Interviewer: The target is a DUF6984 family protein from Burkholderiaceae.

Target sequence: MKFKLQGICMINDKWAVRDNEIELIRALLNHAFPGDDAFSIQVDQMEMMLSFNHDDTILKIGFGSSYQQFRNQVIRPKLSGSIEASGIDSDGGVVNVILWITDGEIKELEFLRPDSKPVQRQPRAGDLTDFQRAI

Starting minibinder: MSVRYQFFRRMGKRFGQVLREQGLYLLTKEEEFELFKAFVDNFKKEAGGDYDFIPPIDDPNDPIVQEIFANLQKVFAAEIAAAKAAQ

The predicted pose of the binder on its target:
């Protein structure tokens, strides 16, 4: 019998970007790239989150229509990787908060427990510790 | 720590969620790797090219894969023991 992988999770849901998500992304970027103008532009241009899974922990960043006029200023080839920190779930468990970047462009905010349990709540930016970068 | 390592660590944890949801605790090492590879390939496809710069893992003996599967064994130790006892 074929075991079922998470096969077809295009867009599960979408919403206007939330203040907590902005604060998390800012905290990660300010730690890794303090004062960076290209990332500041991108944060200001975020409009939507597009959730790619059932518990809303794989969130692609959707930019507004104005963003296209800035895109050539923010693209930086090979500046690709991740910035992460540890936050706290509602049960006190650790949640990794990860911002994925491709060619200088912020792409995805991800929440993921090291114990592979479901994430119950987005961590707050004030709770972030253990900042790491792979970029 | 390399972005490739971080990406595959992420994939391991996501794969673990699927294994937990489906109760799949008794996969052989070959089955586990084949399913993990298929899981990663599909994730990259659905991400629309955002992670294409990350080289694939094609060797089941790759240290990254070994670390991921060792961690899954650790995280699921009780569930694996229960599944073996029920055979």

All structures and outcomes here are computed predictions, with no experiment behind them.

The first trial edits the binder with E34K+E46L. How does it fare?

Designer: It ranks far lower than the start. Both positions are in helix 2, where Glu34 has no stable target contact and Glu46 rests against the target's Ile8 and Cys9. The variant cannot be placed reliably, so neither edit can be singled out.

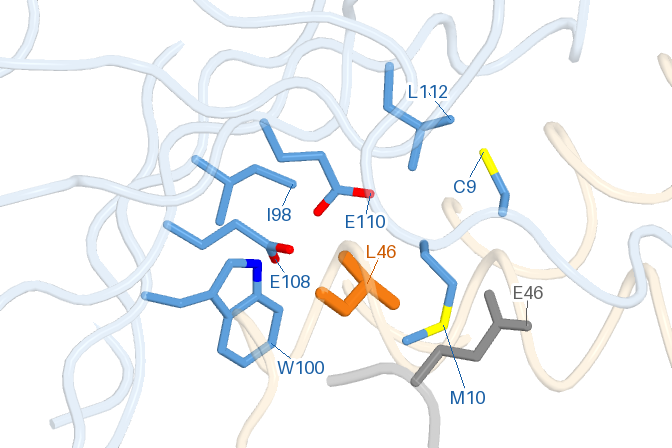
E46L overlaid on the earlier pose near target Cys9 and Met10, with the old side chain gray, the new one orange and target residues blue. Only one of the repeated predictions is pictured each time, with dashes for its possible hydrogen bonds; the text counts only contacts that most of the models share.

Interviewer: What about Q17K+R20D, in helix 1?

Designer: By the model, this is much less likely to bind. Gln17 originally touches target Ser116, and Arg20 hydrogen-bonds to the target backbone at Asp115 and Ser116. No dependable pose emerges, but an aspartate side chain cannot donate those bonds and may repel Asp115.

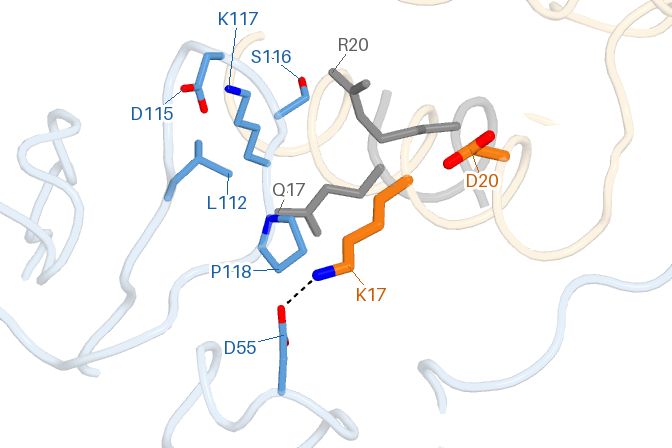
Q17K+R20D beside target Asp115, Ser116 and Lys117.

Interviewer: And G16S+R20K?

Designer: It ranks lower. Ser16, like the glycine, only grazes target Ser116. Lys20 keeps the bond to that residue's backbone but loses the one to target Asp115, and binder Lys13 lets go of target Asn96 and Pro114. Arginine's broader tip may span this loop better, though the paired edit leaves that uncertain.

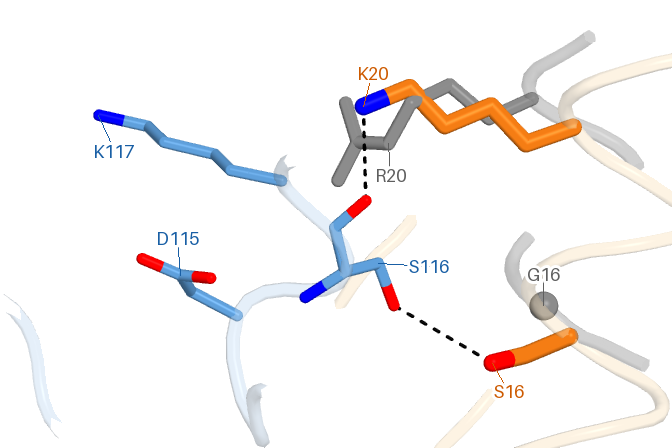
G16S+R20K with target Asp115, Ser116 and Lys117.

Interviewer: What does V3N do?

Designer: The design becomes less likely to bind, by the model. Val3, early in helix 1, sits against target Gly81 and Ala134. Asn3 instead hydrogen-bonds to the backbone of target Ser80, while binder Arg10 trades its salt bridge with target Glu110 for one with Glu84. The new polar bond seems a poor substitute for nonpolar packing.

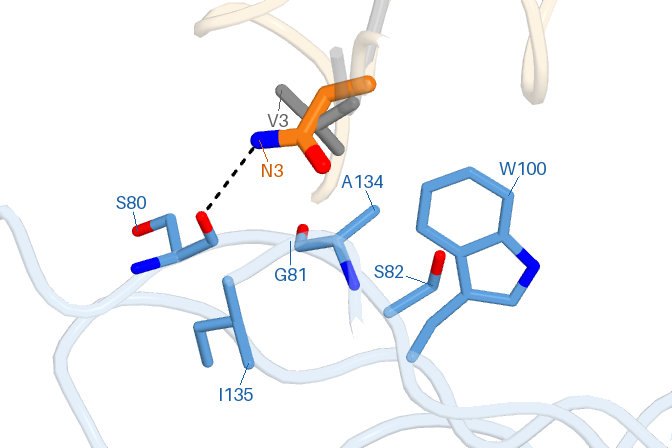
V3N among target Ser80, Gly81 and Ala134.

Interviewer: How does Q17H compare?

Designer: It ranks lower. Gln17 leans on target Ser116, whereas His17 finds no lasting partner. The backbone hydrogen bond from binder Lys13 to Ser116 also goes, as does the bond from binder Gln22 to target Lys4. A flexible amide probably fits here better than a ring.

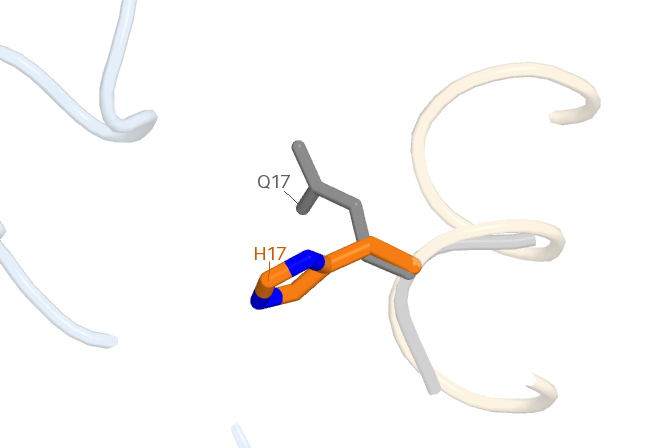
Q17H with the old binder overlaid on the new pose and no target residue near enough to draw.

Interviewer: What comes of Q6Y+A38W?

Designer: That pair ranks far lower. Gln6 in helix 1 hydrogen-bonds to target Glu84, and Ala38 in helix 2 just brushes target Leu5. Large rings could crowd either spot, but without a trustworthy pose that is a guess.

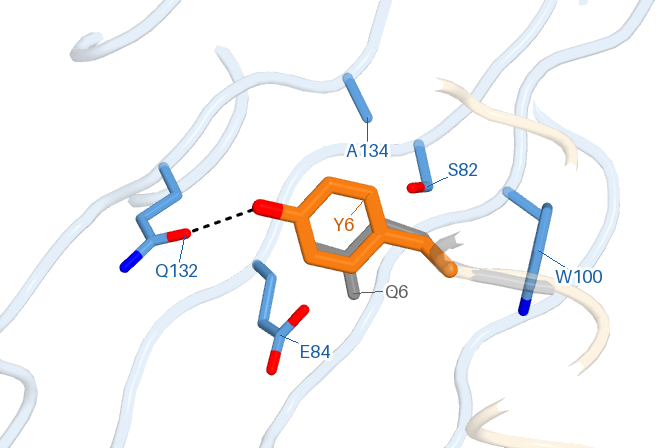
Q6Y near target Glu84, Gln132 and Ala134.

Interviewer: And Q22E+F53D?

Designer: Binding is less likely, by the model. Gln22 in helix 1 contacts target Phe3 and Lys4, bonding to the latter's backbone, while Glu22 only skims target Ile8. Phe53, in a binder loop, lies against target Ser80, a contact Asp53 loses. The binder shifts position, and either new acid could be responsible.

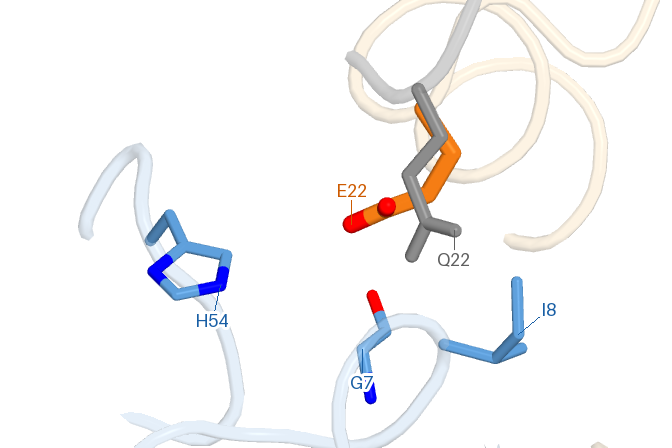
Q22E near target Gly7, Ile8 and His54, with the old binder overlaid on the new pose.

Interviewer: Still working from the start, what about E46L+A47S?

Designer: It ranks higher and becomes the running best. Leu46 keeps the contact with target Cys9 but not Ile8. Ala47's backbone hydrogen bond to target Lys60 gives way to a faint touch from Ser47. Along helix 2, binder Phe39 now meets target Ile8 and binder Asn42 meets target Leu5, so the helix may settle better. Neither edit is isolated, but Leu46 is tolerated here, which casts suspicion on E34K in the first trial.

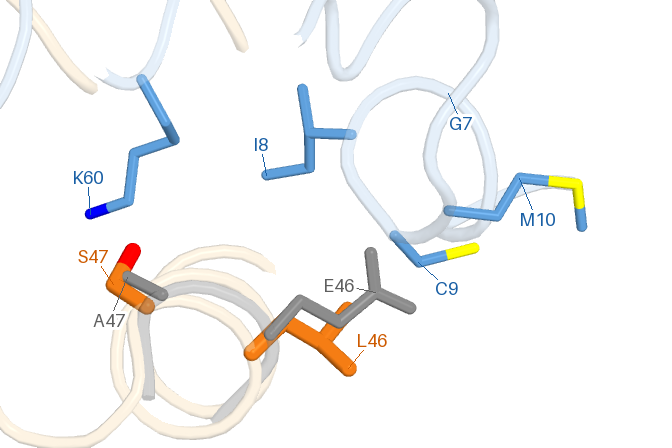
E46L+A47S beside target Ile8, Cys9 and Lys60.

Interviewer: With those carried forward, how does Q6F+R10I do?

Designer: It ranks far lower. In the running best, Gln6 touches target Ala134, while Arg10 in helix 1 forms a salt bridge with target Glu84 and lies across Ile98, Trp100 and Leu112 on the target's strands. The variant has no reliable placement. Isoleucine lacks arginine's charge and reach, although Phe6 may also hurt.

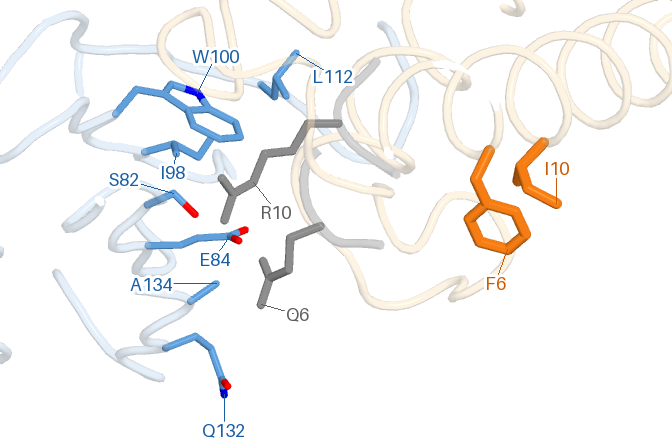
Q6F+R10I overlaid on the earlier pose near target Glu84, Trp100 and Ala134.

Interviewer: What happens with L35V?

Designer: By the model, it is much less likely to bind. Both side chains reach target Phe3 from helix 2, but with valine the pose moves. Binder Asn42 leaves target Leu5, and binder Asp50 loses its salt bridge to target Lys60. Perhaps the shorter, beta-branched residue can keep hold of Phe3 only by displacing the helix.

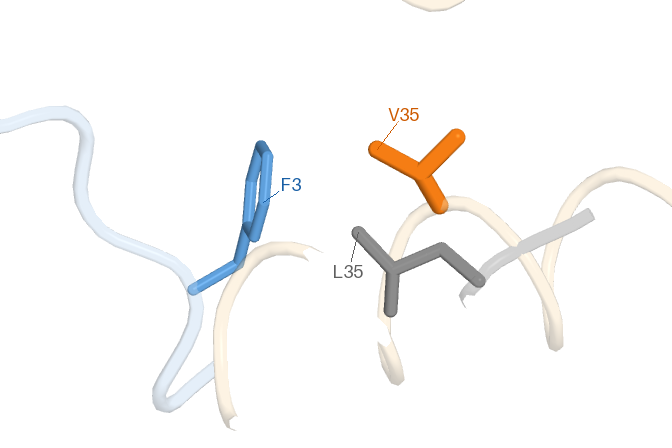
L35V beside target Phe3, with the old binder overlaid on the new pose.

Interviewer: And R10Y+R14A?

Designer: This ranks far lower. Tyr10 preserves the packing on the target's strands, with a hydrogen bond to target Glu84 replacing the salt bridge. Arg14, a helical turn away, pairs with target Glu110, hydrogen-bonds to target Thr57 and the Phe111 backbone, and presses against target Ile58 and Leu112. Ala14 scarcely reaches those last residues. Losing that network is the likeliest cause, though it is not tested alone.

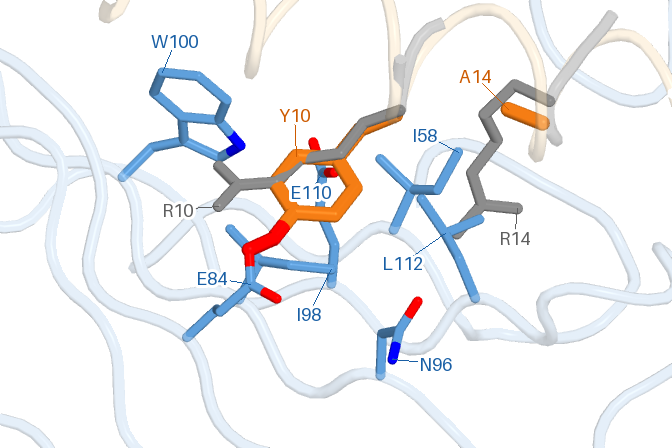
R10Y+R14A over target Ile58, Glu84, Glu110 and Leu112.

Interviewer: Where does Q22N+L46T land?

Designer: Lower than the running best. The shorter Asn22 gives up glutamine's contacts with target Phe3 and Lys4. Thr46 still touches target Cys9 but offers less nonpolar surface than leucine. Binder Asp50 also loses a salt bridge to target Lys107. Either edit could account for the drop.

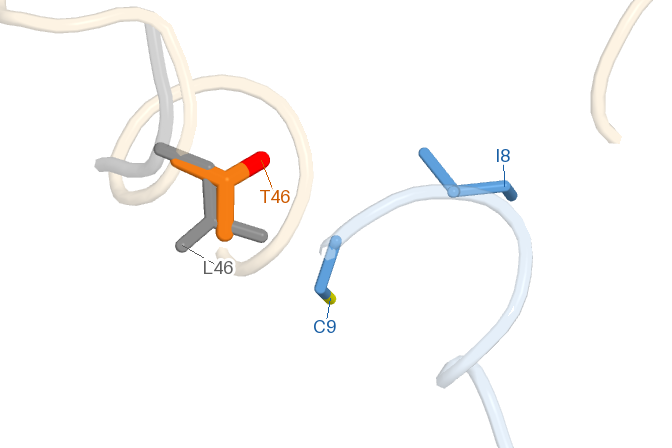
L46T next to target Ile8 and Cys9.

Interviewer: What about L27F?

Designer: It is far less likely to bind, by the model. Leu27, in the loop after helix 1, makes only glancing contact with target Met1, and the variant's pose is uncertain. So slight a contact does not explain so large a fall.

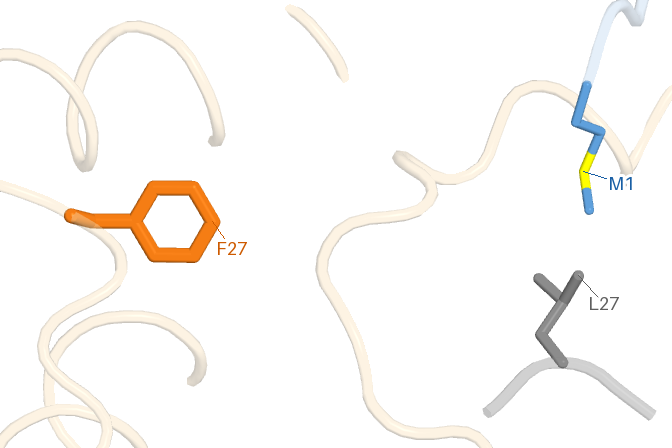
L27F overlaid on the earlier pose beside target Met1.

Interviewer: How does Q6N+F53Y fare?

Designer: It ranks far lower. Gln6 rests on target Ala134 and Phe53 on target Ser80, and the edited binder has no credible pose for comparison. Both edits look conservative, one shortening an amide and the other adding a hydroxyl, but chemical similarity is no guarantee of fit.

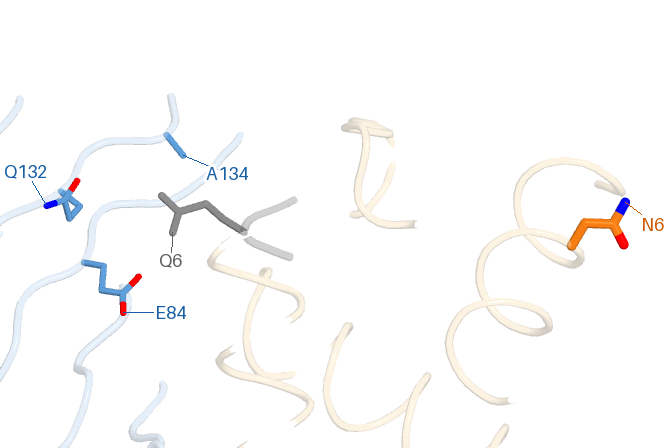
Q6N overlaid on the earlier pose near target Glu84, Gln132 and Ala134.

Interviewer: And L24F+V75L?

Designer: The model makes binding much less likely. Binder loop residue Leu24 contacts target Phe3, and Val75 in helix 3 contacts target Asp115. Both replacements add bulk, so crowding is plausible, but the predicted complex is too uncertain to show it.

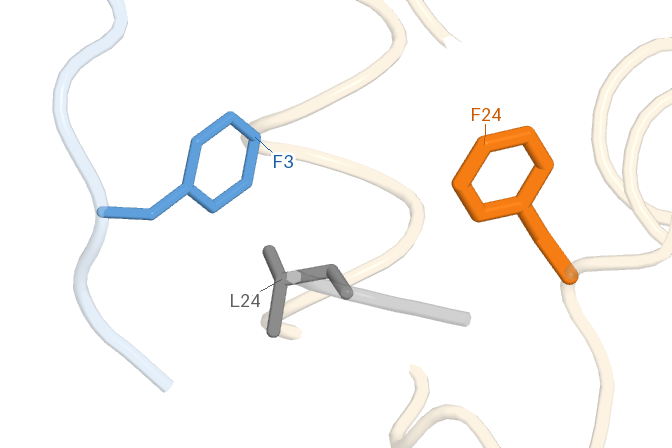
L24F overlaid on the earlier pose beside target Phe3.

Interviewer: What does K13Y do?

Designer: It ranks higher and joins the running best. Lys13, in helix 1, hydrogen-bonds to target Asn96 and lies along target Leu112 and Pro114. Tyr13 drops the Asn96 bond but keeps that packing and the backbone hydrogen bond with target Ser116. An aromatic ring probably covers the leucine and proline better than a flexible, charged chain.

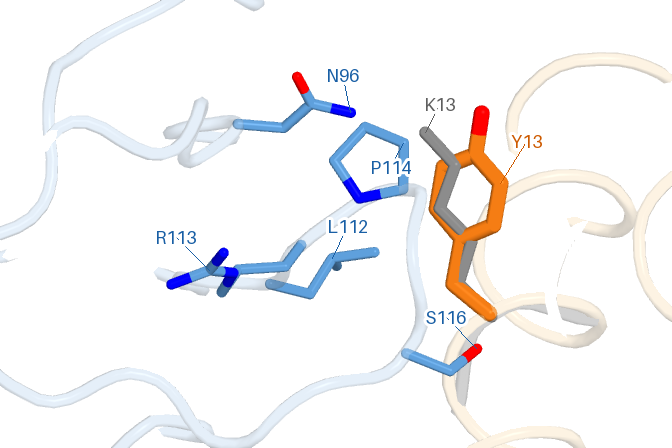
K13Y among target Asn96, Leu112, Pro114 and Ser116.

Interviewer: On top of that, Q22K+K44L?

Designer: The result is more likely to bind, by the model, and both edits are kept. Lys22 gives up glutamine's hold on target Lys4, and position 44 in helix 2 has no persistent target contact before or after. Elsewhere, binder Tyr13 gains target Arg113 and binder Phe53 gains target Gly81. The edited residues' contacts do not explain the gain, which may be indirect.

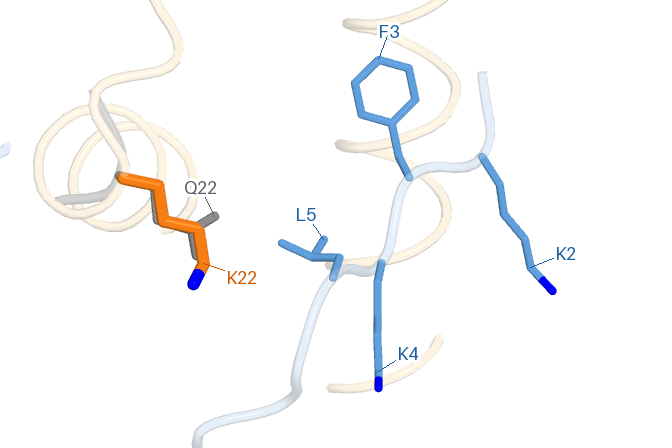
Q22K near target Lys2, Phe3, Lys4 and Leu5.

Interviewer: And Y13K+L46E?

Designer: It ranks far lower. Both positions return to their starting residues. Lys13 regains the bond to target Asn96 but lacks tyrosine's contact with target Arg113. Glu46 touches target Ile8 as well as Cys9, and bonds to the Cys9 backbone. The added hydrogen bonds may not repay the cost of drawing charged groups out of water, consistent with the earlier gain from K13Y alone.

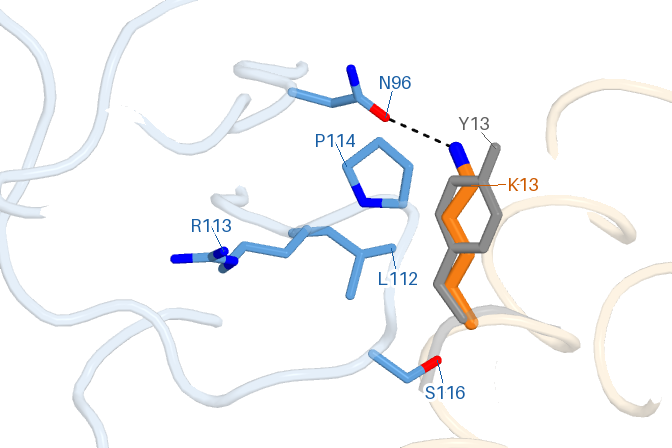
Y13K among target Asn96, Leu112, Arg113 and Pro114.

Interviewer: Which design is best overall?

Designer: The one carrying K13Y+Q22K+K44L+E46L+A47S. It ranks far higher than the start, and its interface is confidently predicted.

Final sequence: MSVRYQFFRRMGYRFGQVLREKGLYLLTKEEEFELFKAFVDNFLKLSGGDYDFIPPIDDPNDPIVQEIFANLQKVFAAEIAAAKAAQ

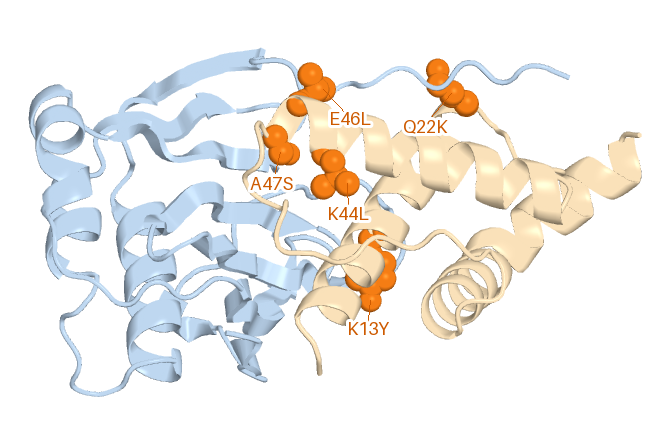
The whole final complex, with the target pale blue, the binder pale orange and side chains that differ from the start as orange spheres.

Interviewer: So what does this target want from a binder?

Designer: The predictions favor a helix 1 that combines long, positive side chains with nonpolar cover. Binder Arg10 and Arg14 lie over the target's strands around Trp100 and Leu112, between them forming salt bridges with target Glu108 and Glu110. Tyrosine at binder position 13, against target Leu112 through Pro114, is the only gain traced to a single edit. Small, nonpolar Val3 is favored near target Gly81, as are Gln17 and Arg20 along the target loop around Ser116.

In helix 2, they favor leucine at 35 against target Phe3 and, less cleanly isolated, leucine at 46 against target Cys9. In the following binder loop, Asp50 pairs with target Lys60 and Lys107, Tyr51 meets target Trp100, and Phe53 covers target Ser80 and Gly81, although Asp50 and Tyr51 are never varied. Binder Lys22, Leu44 and Ser47 have support only from paired edits.

The predictions argue against replacing the arginines at binder positions 10, 14 and 20, shortening Leu35, or putting asparagine at 3 or histidine at 17. They also advise caution with phenylalanine at 24 or 27 and with changes to Gln6, though much of this evidence comes from pairs. Extra hydrogen bonds alone are a poor guide: at binder positions 3 and 13, the side chain offering more nonpolar surface ranks higher.